Client: My target is the UPF0250 protein C41B8_10313 from Gammaproteobacteria. How does the starting minibinder sit on it?

Target sequence: MSDTHDETLLEFPCEFAIKAFGRHGTAFEQTVYTLIKAHAPELTTGDLSSRESSGGRYIAVTASINAKSKAQLDAIYKDLSDHEQVLMSL

Starting design: SAEEELMEAVIQFGIDLLNKHAPKMSRKALRRMIERFSSGKLLPVKKFIKEVEKVLKANGVSVSKKDFGHFVFDAREIAREIIKLKKKFAQ

This is the structural model for those sequences.
């Protein structure tokens, strides 16, 4: 959590891929979309892709955004981390 | 098992993220790096940066300053999350 005050080597703005993991068989793509769009209003469904885990239990959703700041990323990751359906985010 | 499937998914998708910014790194080398950095406690940022530099040098890979920033950020987040999963699975 709390990387809001840490130094980062990222230079903003930058293209950034956020990956979130959830259980297959839910509306997980919509959940991830909603959480990220709240902080990145330009996000569209075309910026998301998904892929099942090898055994099919999990789905990974990748969202591509134009990250404006570390604060924006930290807020997105906090919201993903707080959501019950998000098992993990990278 | 479900736990093993989740761990493997995280590793494979982590490799995909890392490969984007260091395409000359092999997937095997990226996996070894992930496993090394997630085998114990998460290294502090300054030490982590130096260790990533060593890994890239040892593999004969150089990347732009921009790609290095992304690579370091992603690698450390992957290591952090795997350490958390290992602790969760050990309970």
């Amino acid at each position: 959590m709390s990387d809001t005050h840490d130094e980062t080597l990222l230079e903003f703005p930058c293209e950034f891929a956020i990956k979130a993991f959830g259980r297959h068989g839910t509306a997980f793509e919509q959940t991830v979309y909603t959480l990220i769009k709240a902080h990145a209003p330009e996000l569209t469904t075309g910026d998301l892709s998904s892929r099942e885990s090898s055994g099919g239990r999990y789905i990974a959703v990748t969202a591509s955004i134009n990250a404006k700041s570390k604060a924006q990323l930290d807020a997105i990751y906090k919201d993903l981390s707080d959501h019950e359906q998000v098992l993990m985010s990278l | 098992s479900a736990e093993e499937e989740l761990m493997e998914a995280v590793i494979q998708f982590g490799i995909d993220l890392l490969n984007k910014h260091a395409p000359k790194m092999s997937r095997k080398a990226l996996r070894r790096m992930i496993e090394r950095f997630s085998s114990g406690k998460l290294l502090p940022v300054k030490k982590f940066i130096k260790e990533v530099e060593k890994v890239l040098k040892a593999n004969g890979v150089s990347v732009s300053k921009k790609d290095f920033g992304h690579f370091v950020f992603d690698a450390r987040e992957i290591a952090r999350e795997i350490i958390k999963l290992k602790k969760k699975f050990a309970q």

Consultant: Binder helix 1 lies across the target's strands, touching Phe21, Tyr58 and Met88, and reaches the target loop from Ser53 to Arg57. Helices 3 and 4 meet the target's N-terminal stretch around Leu9, and helix 4 continues to target Leu90. All structures and outcomes here are computed, not measured. Each design is built on and compared with the template, the best design so far.

Client: What does Glu5Asp do in helix 1?

Consultant: It is predicted to destabilize the complex severely. Glu5 hydrogen-bonds to target Ser53 and the backbone of Gly55, Gly56 and Arg57. Aspartate keeps the salt bridge to Arg57 but loses those hydrogen bonds, probably because it is one carbon too short.

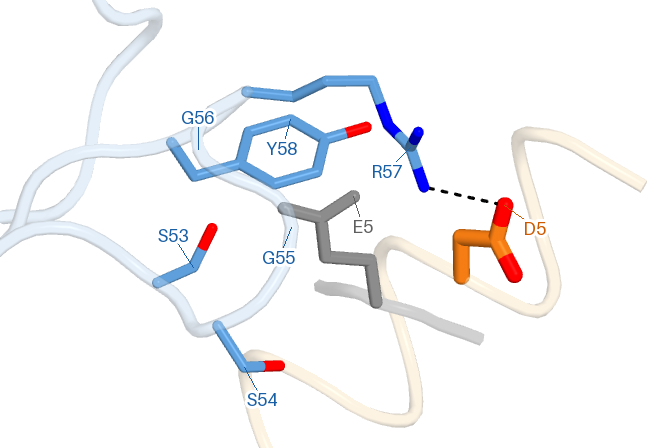
Glu5Asp, old side chain gray and new orange, with target residues Ser53 through Tyr58 in blue. Only one of the repeated predictions is pictured each time, with dashes for its possible hydrogen bonds; only those that persist from model to model count as bonds in the text.

Client: And Ala9Phe, a turn along that helix?

Consultant: The modelled interface improves, and this becomes the template. Alanine only grazes target Phe21 and Ser53, whereas the ring rests against both, plus Arg51, Glu52, Tyr58, Ile59 and Ala60. It appears to fill a vacant hollow on the sheet, outweighing a lost salt bridge between binder Arg80 and target Asp3.

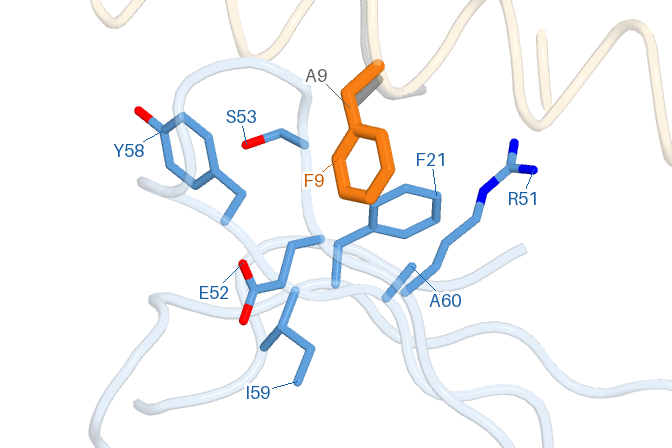
Ala9Phe with target Phe21, Arg51, Ser53, Tyr58 and Ala60.

Client: How about Glu5Tyr + Phe68Tyr?

Consultant: The modelled interaction gets much weaker. Tyr5 hydrogen-bonds to target Ser53, Ser54 and Gly55, but gives up the Arg57 salt bridge and the backbone bonds to Gly56 and Arg57. In helix 4, either ring at 68 touches target Leu9. Losing the carboxylate is the likelier cause, though neither mutation is isolated.

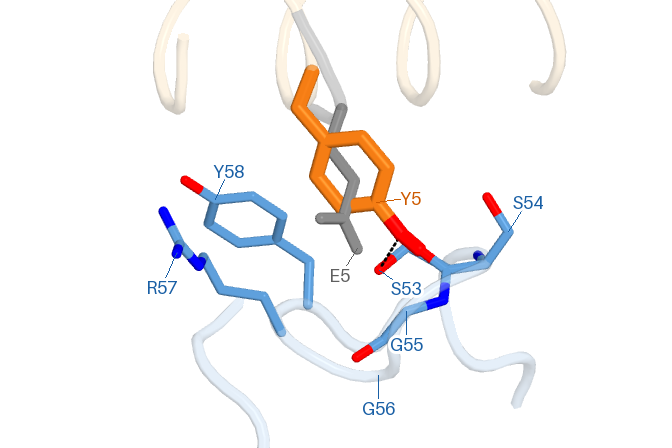
Glu5Tyr beside target Ser53 through Tyr58.

Client: What happens with Leu6Tyr?

Consultant: It is predicted to impair binding. Leu6 in helix 1 leans on target Tyr58, and tyrosine also reaches Phe21, Leu87 and Met88, while binder Phe68 loses target Leu9. Extra contact need not mean a better fit: the larger, more polar side chain may sit awkwardly on this greasy patch.

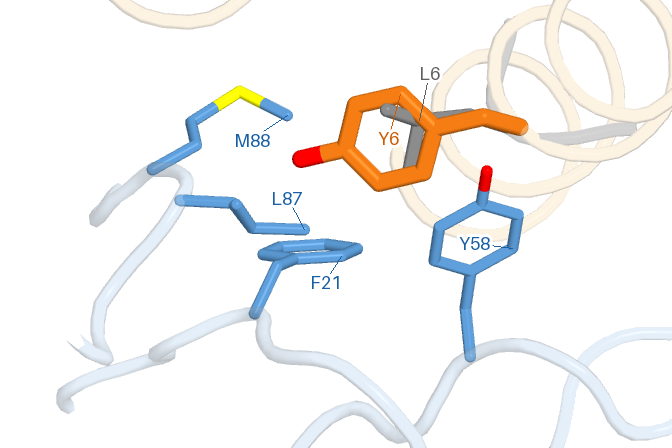
Leu6Tyr among target Phe21, Tyr58, Leu87 and Met88.

Client: And Asp16Leu, farther down helix 1?

Consultant: The modelled interface deteriorates sharply. Aspartate forms a salt bridge with target Arg51, while leucine finds no lasting partner. Binder Lys65 also loses its bridge to target Glu11. This spot seems to call for a complementary charge.

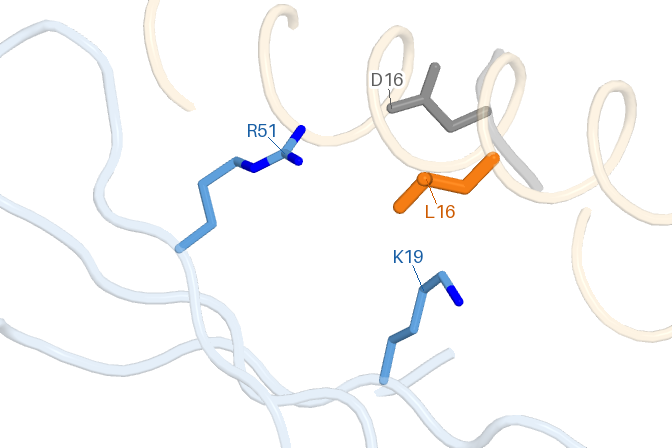
Asp16Leu near target Lys19 and Arg51.

Client: What about Val45Tyr + Arg76Asn?

Consultant: Predicted binding is about the same, so the template stays. In helix 3, position 45 trades contact with target Asp6 for His5 and Glu7. In helix 4, asparagine drops the salt bridge from Arg76 to target Asp6. The effects may be small or may cancel.

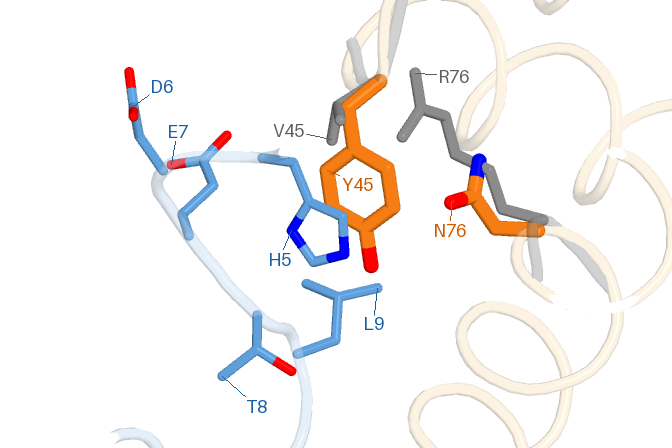
Val45Tyr + Arg76Asn with target His5 through Leu9.

Client: How does Leu6Asp fare?

Consultant: It is predicted to impair binding heavily. Aspartate still touches target Tyr58 and adds a hydrogen bond to it, but binder Ala2 loses its hold on target Arg57 and Tyr58, and binder Glu5 its hydrogen bond to target Ser53. A charge in this nonpolar seat probably unsettles the start of the helix.

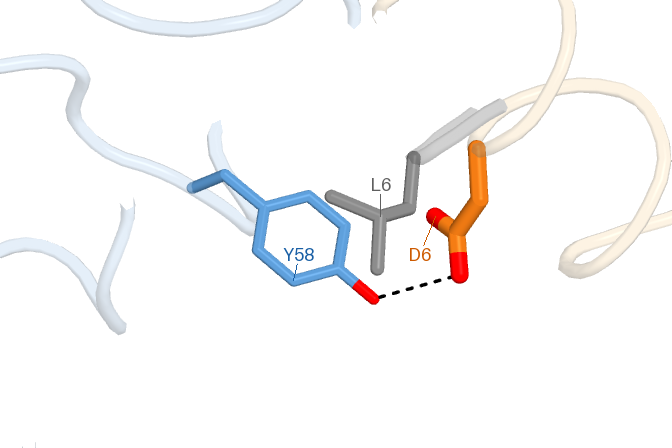
Leu6Asp next to target Tyr58.

Client: And Leu6Pro + His70Ile?

Consultant: Together they make the modelled interaction far weaker. Proline keeps contact with target Tyr58, but backbone hydrogen bonds vanish between binder Ala2 and target Tyr58, and between binder Glu5 and target Arg57. In helix 4, Ile70 retains target Leu10 but loses Cys14. Proline's tendency to distort helices is a plausible cause, though either mutation could contribute.

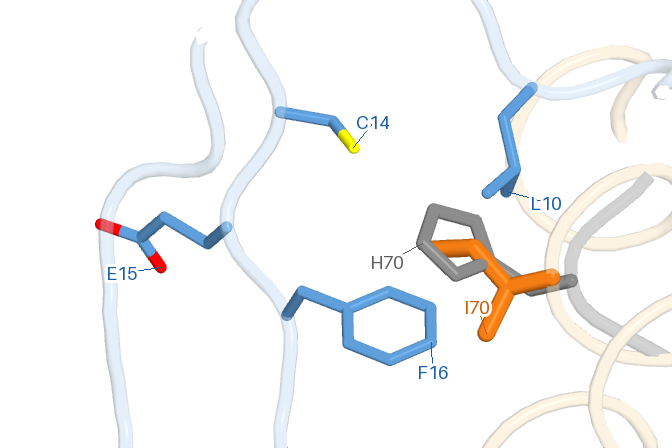
His70Ile with target Leu10, Cys14, Glu15 and Phe16.

Client: What does Gln12Glu do?

Consultant: It leaves predicted binding essentially unchanged. Both side chains merely brush target Arg51 from helix 1, so the added charge makes no salt bridge there.

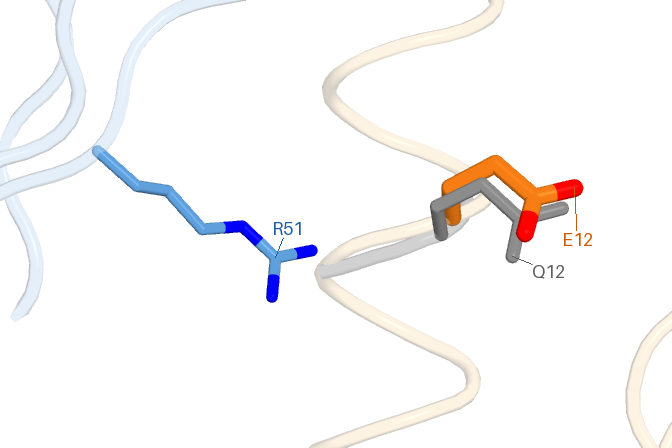
Gln12Glu near target Arg51.

Client: How about Glu5Asp + Val10Ala?

Consultant: The pair is predicted to destabilize the complex. Asp5 again keeps the salt bridge to target Arg57 without the loop hydrogen bonds. Trimming Val10 preserves contact with target Met88 but removes Phe21. The setback is smaller than for Glu5Asp alone, but the template now carries Phe9, so alanine cannot be credited with softening it.

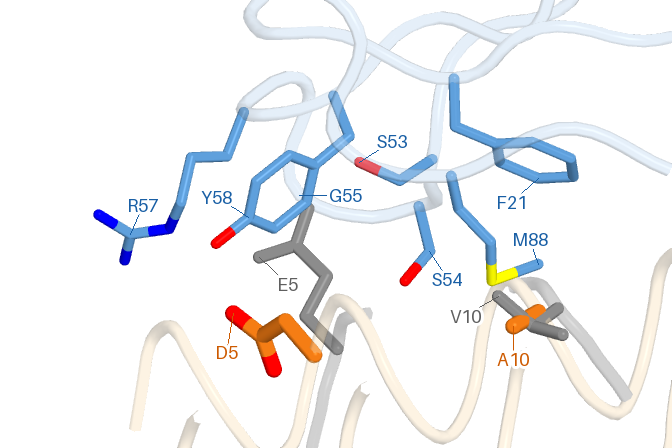
Glu5Asp + Val10Ala with target Phe21, Ser53, Arg57, Tyr58 and Met88.

Client: And Ala2Ser, at the start of helix 1?

Consultant: The modelled interface holds steady. Serine touches target Arg57 and keeps the backbone hydrogen bond with Tyr58, just as alanine does. Its hydroxyl seems to add nothing.

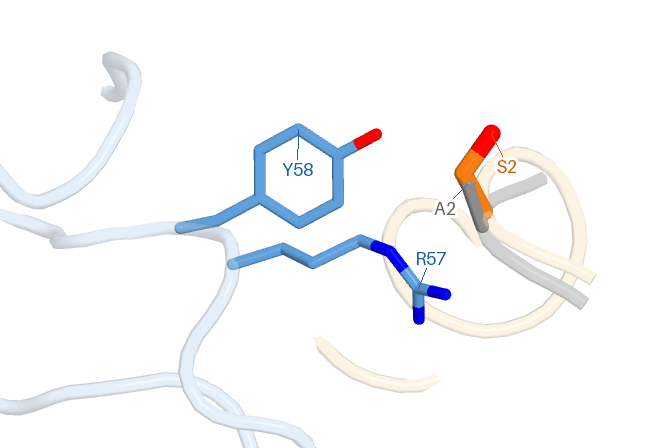
Ala2Ser beside target Arg57 and Tyr58.

Client: What comes of Val45Phe + Glu77Arg?

Consultant: This design is predicted to stabilize the complex, and both mutations enter the template. Phe45 lies against target Glu7 and Thr8, where valine meets Asp6. Glu77 in helix 4 hardly reaches the target, but arginine contacts target Tyr77 and Leu90 and hydrogen-bonds to Ser89, including its backbone. The swap also removes a negative charge that starts out near target Asp3. Arginine offers the more obvious explanation, but neither mutation appears alone.

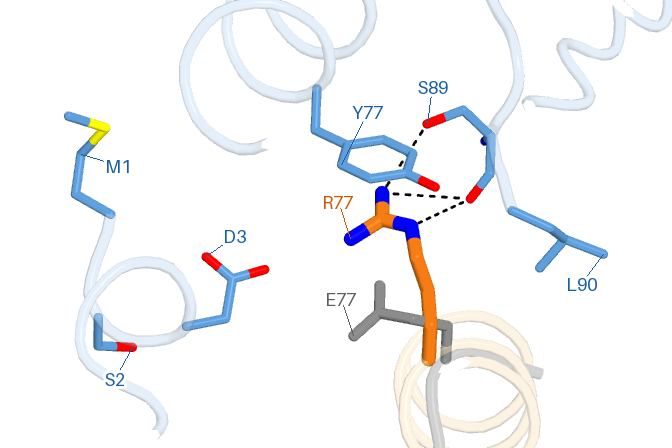
Glu77Arg with target Asp3, Tyr77, Ser89 and Leu90.

Client: And Ile49Glu + Ile78Leu?

Consultant: The modelled interaction is about as strong as before, and neither is kept. Position 49 in helix 3 still touches target Leu9, perhaps through glutamate's nonpolar stem. In helix 4, leucine covers target Leu90 much as isoleucine does.

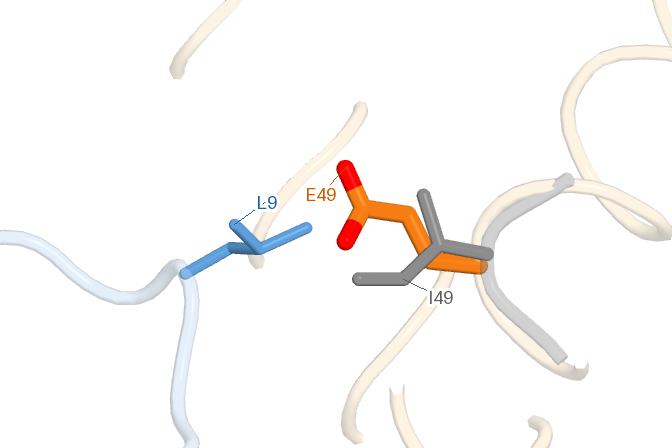
Ile49Glu next to target Leu9.

Client: What about Lys65Ser in helix 4?

Consultant: Predicted binding hardly moves. Serine gives up the salt bridge to target Glu11 and makes no regular contact in its place. Exposed ion pairs often contribute little because water competes for both charges, which may apply here.

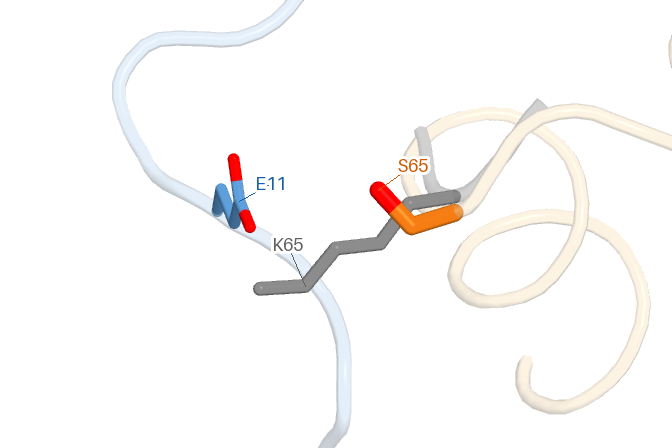
Lys65Ser near target Glu11.

Client: How does Phe13Glu fare in helix 1?

Consultant: It is predicted to improve binding and joins the template. Phenylalanine lies against target Lys19, Phe21, Arg51 and Ala60. Glutamate keeps the packing with Lys19, Phe21 and Ala60 while forming salt bridges to both Lys19 and Arg51, so an acid seems to suit this basic patch better than a ring. Binder Arg80 also regains its bridge to target Asp3.

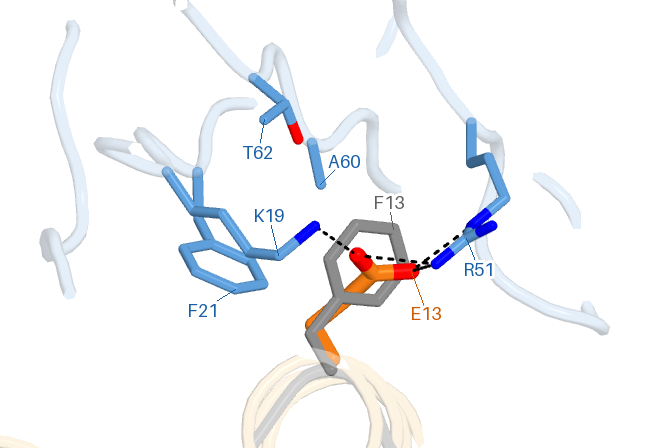
Phe13Glu among target Lys19, Phe21, Arg51, Ala60 and Thr62.

Client: And Ile78Met?

Consultant: There is no appreciable change in the modelled interaction. Methionine takes over the contact with target Leu90. Binder Leu17 loses that same residue, while binder Leu85 picks up target Met88. Position 78 appears to accept several nonpolar shapes.

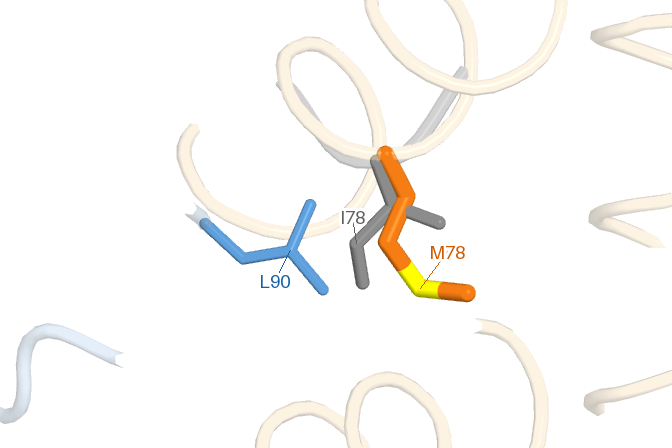
Ile78Met beside target Leu90.

Client: What does Arg76His do?

Consultant: The complex is predicted to be about equally stable. In this template Arg76 forms salt bridges with target Asp3 and Asp6, whereas histidine has no persistent contact. Those bridges seem dispensable, possibly because the target's N-terminal stretch is mobile.

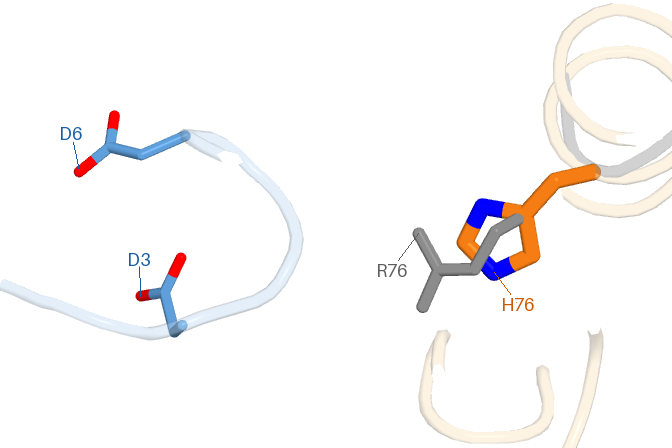
Arg76His near target Asp3 and Asp6.

Client: How about Gly69Tyr + Arg76Asn, both in helix 4?

Consultant: Predicted binding stays level, so the template is unchanged. Tyrosine settles against target Leu9, which glycine only skims, and asparagine forfeits the bridges to target Asp3 and Asp6. Binder Phe68 loses target Leu9 as binder Phe45 gains it, suggesting that contacts are reshuffled without net benefit.

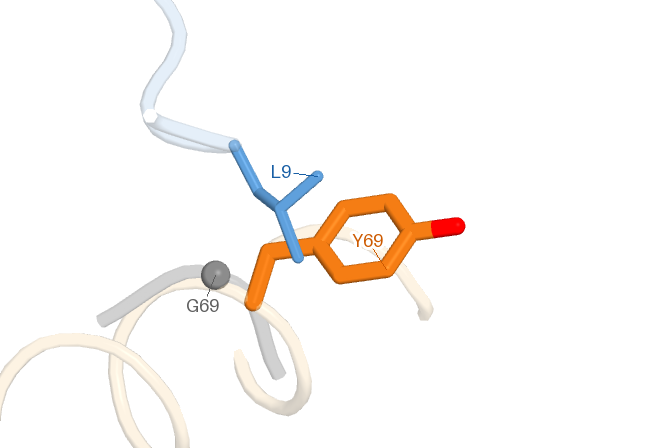
Gly69Tyr next to target Leu9.

Client: Which design comes out best overall?

Consultant: The one carrying Ala9Phe + Phe13Glu + Val45Phe + Glu77Arg. Its modelled interaction is much stronger than the starting design's, and its interface is predicted with confidence.

Its sequence: SAEEELMEFVIQEGIDLLNKHAPKMSRKALRRMIERFSSGKLLPFKKFIKEVEKVLKANGVSVSKKDFGHFVFDARRIAREIIKLKKKFAQ

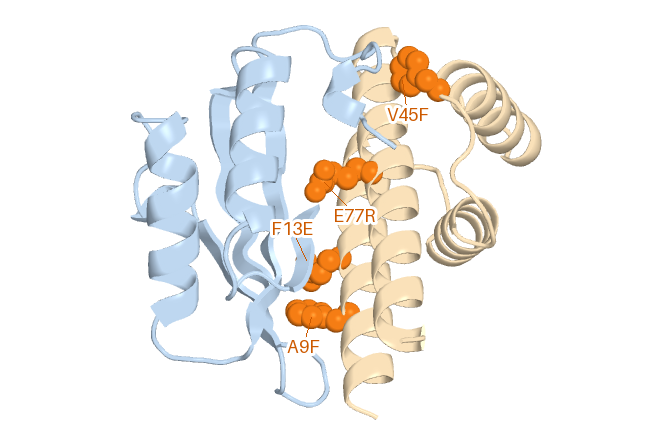
The whole final complex, target pale blue and binder pale orange, with side chains that differ from the start as orange spheres.

Client: So what does this target want from a binder?

Consultant: The predictions favor a helix 1 closely matched to the target's sheet and adjoining loop. That means glutamate at 5, long enough to reach the loop backbone, leucine at 6 against target Tyr58, and phenylalanine at 9 filling the space by target Phe21. They also favor acids facing the basic patch: glutamate at 13 for target Lys19 and Arg51, and aspartate at 16 for Arg51.

On helices 3 and 4, they favor Phe45 and Arg77 as a pair, with the arginine reaching target Ser89 and Leu90. Position 78 tolerates the nonpolar alternatives tried, and the salt bridges from 65 and 76 appear optional. They disfavor shortening Glu5, putting tyrosine or aspartate at 6, and swapping the acid at 16 for leucine. Tyrosine at 5 and proline at 6 also look worth avoiding, though each appears only alongside another mutation.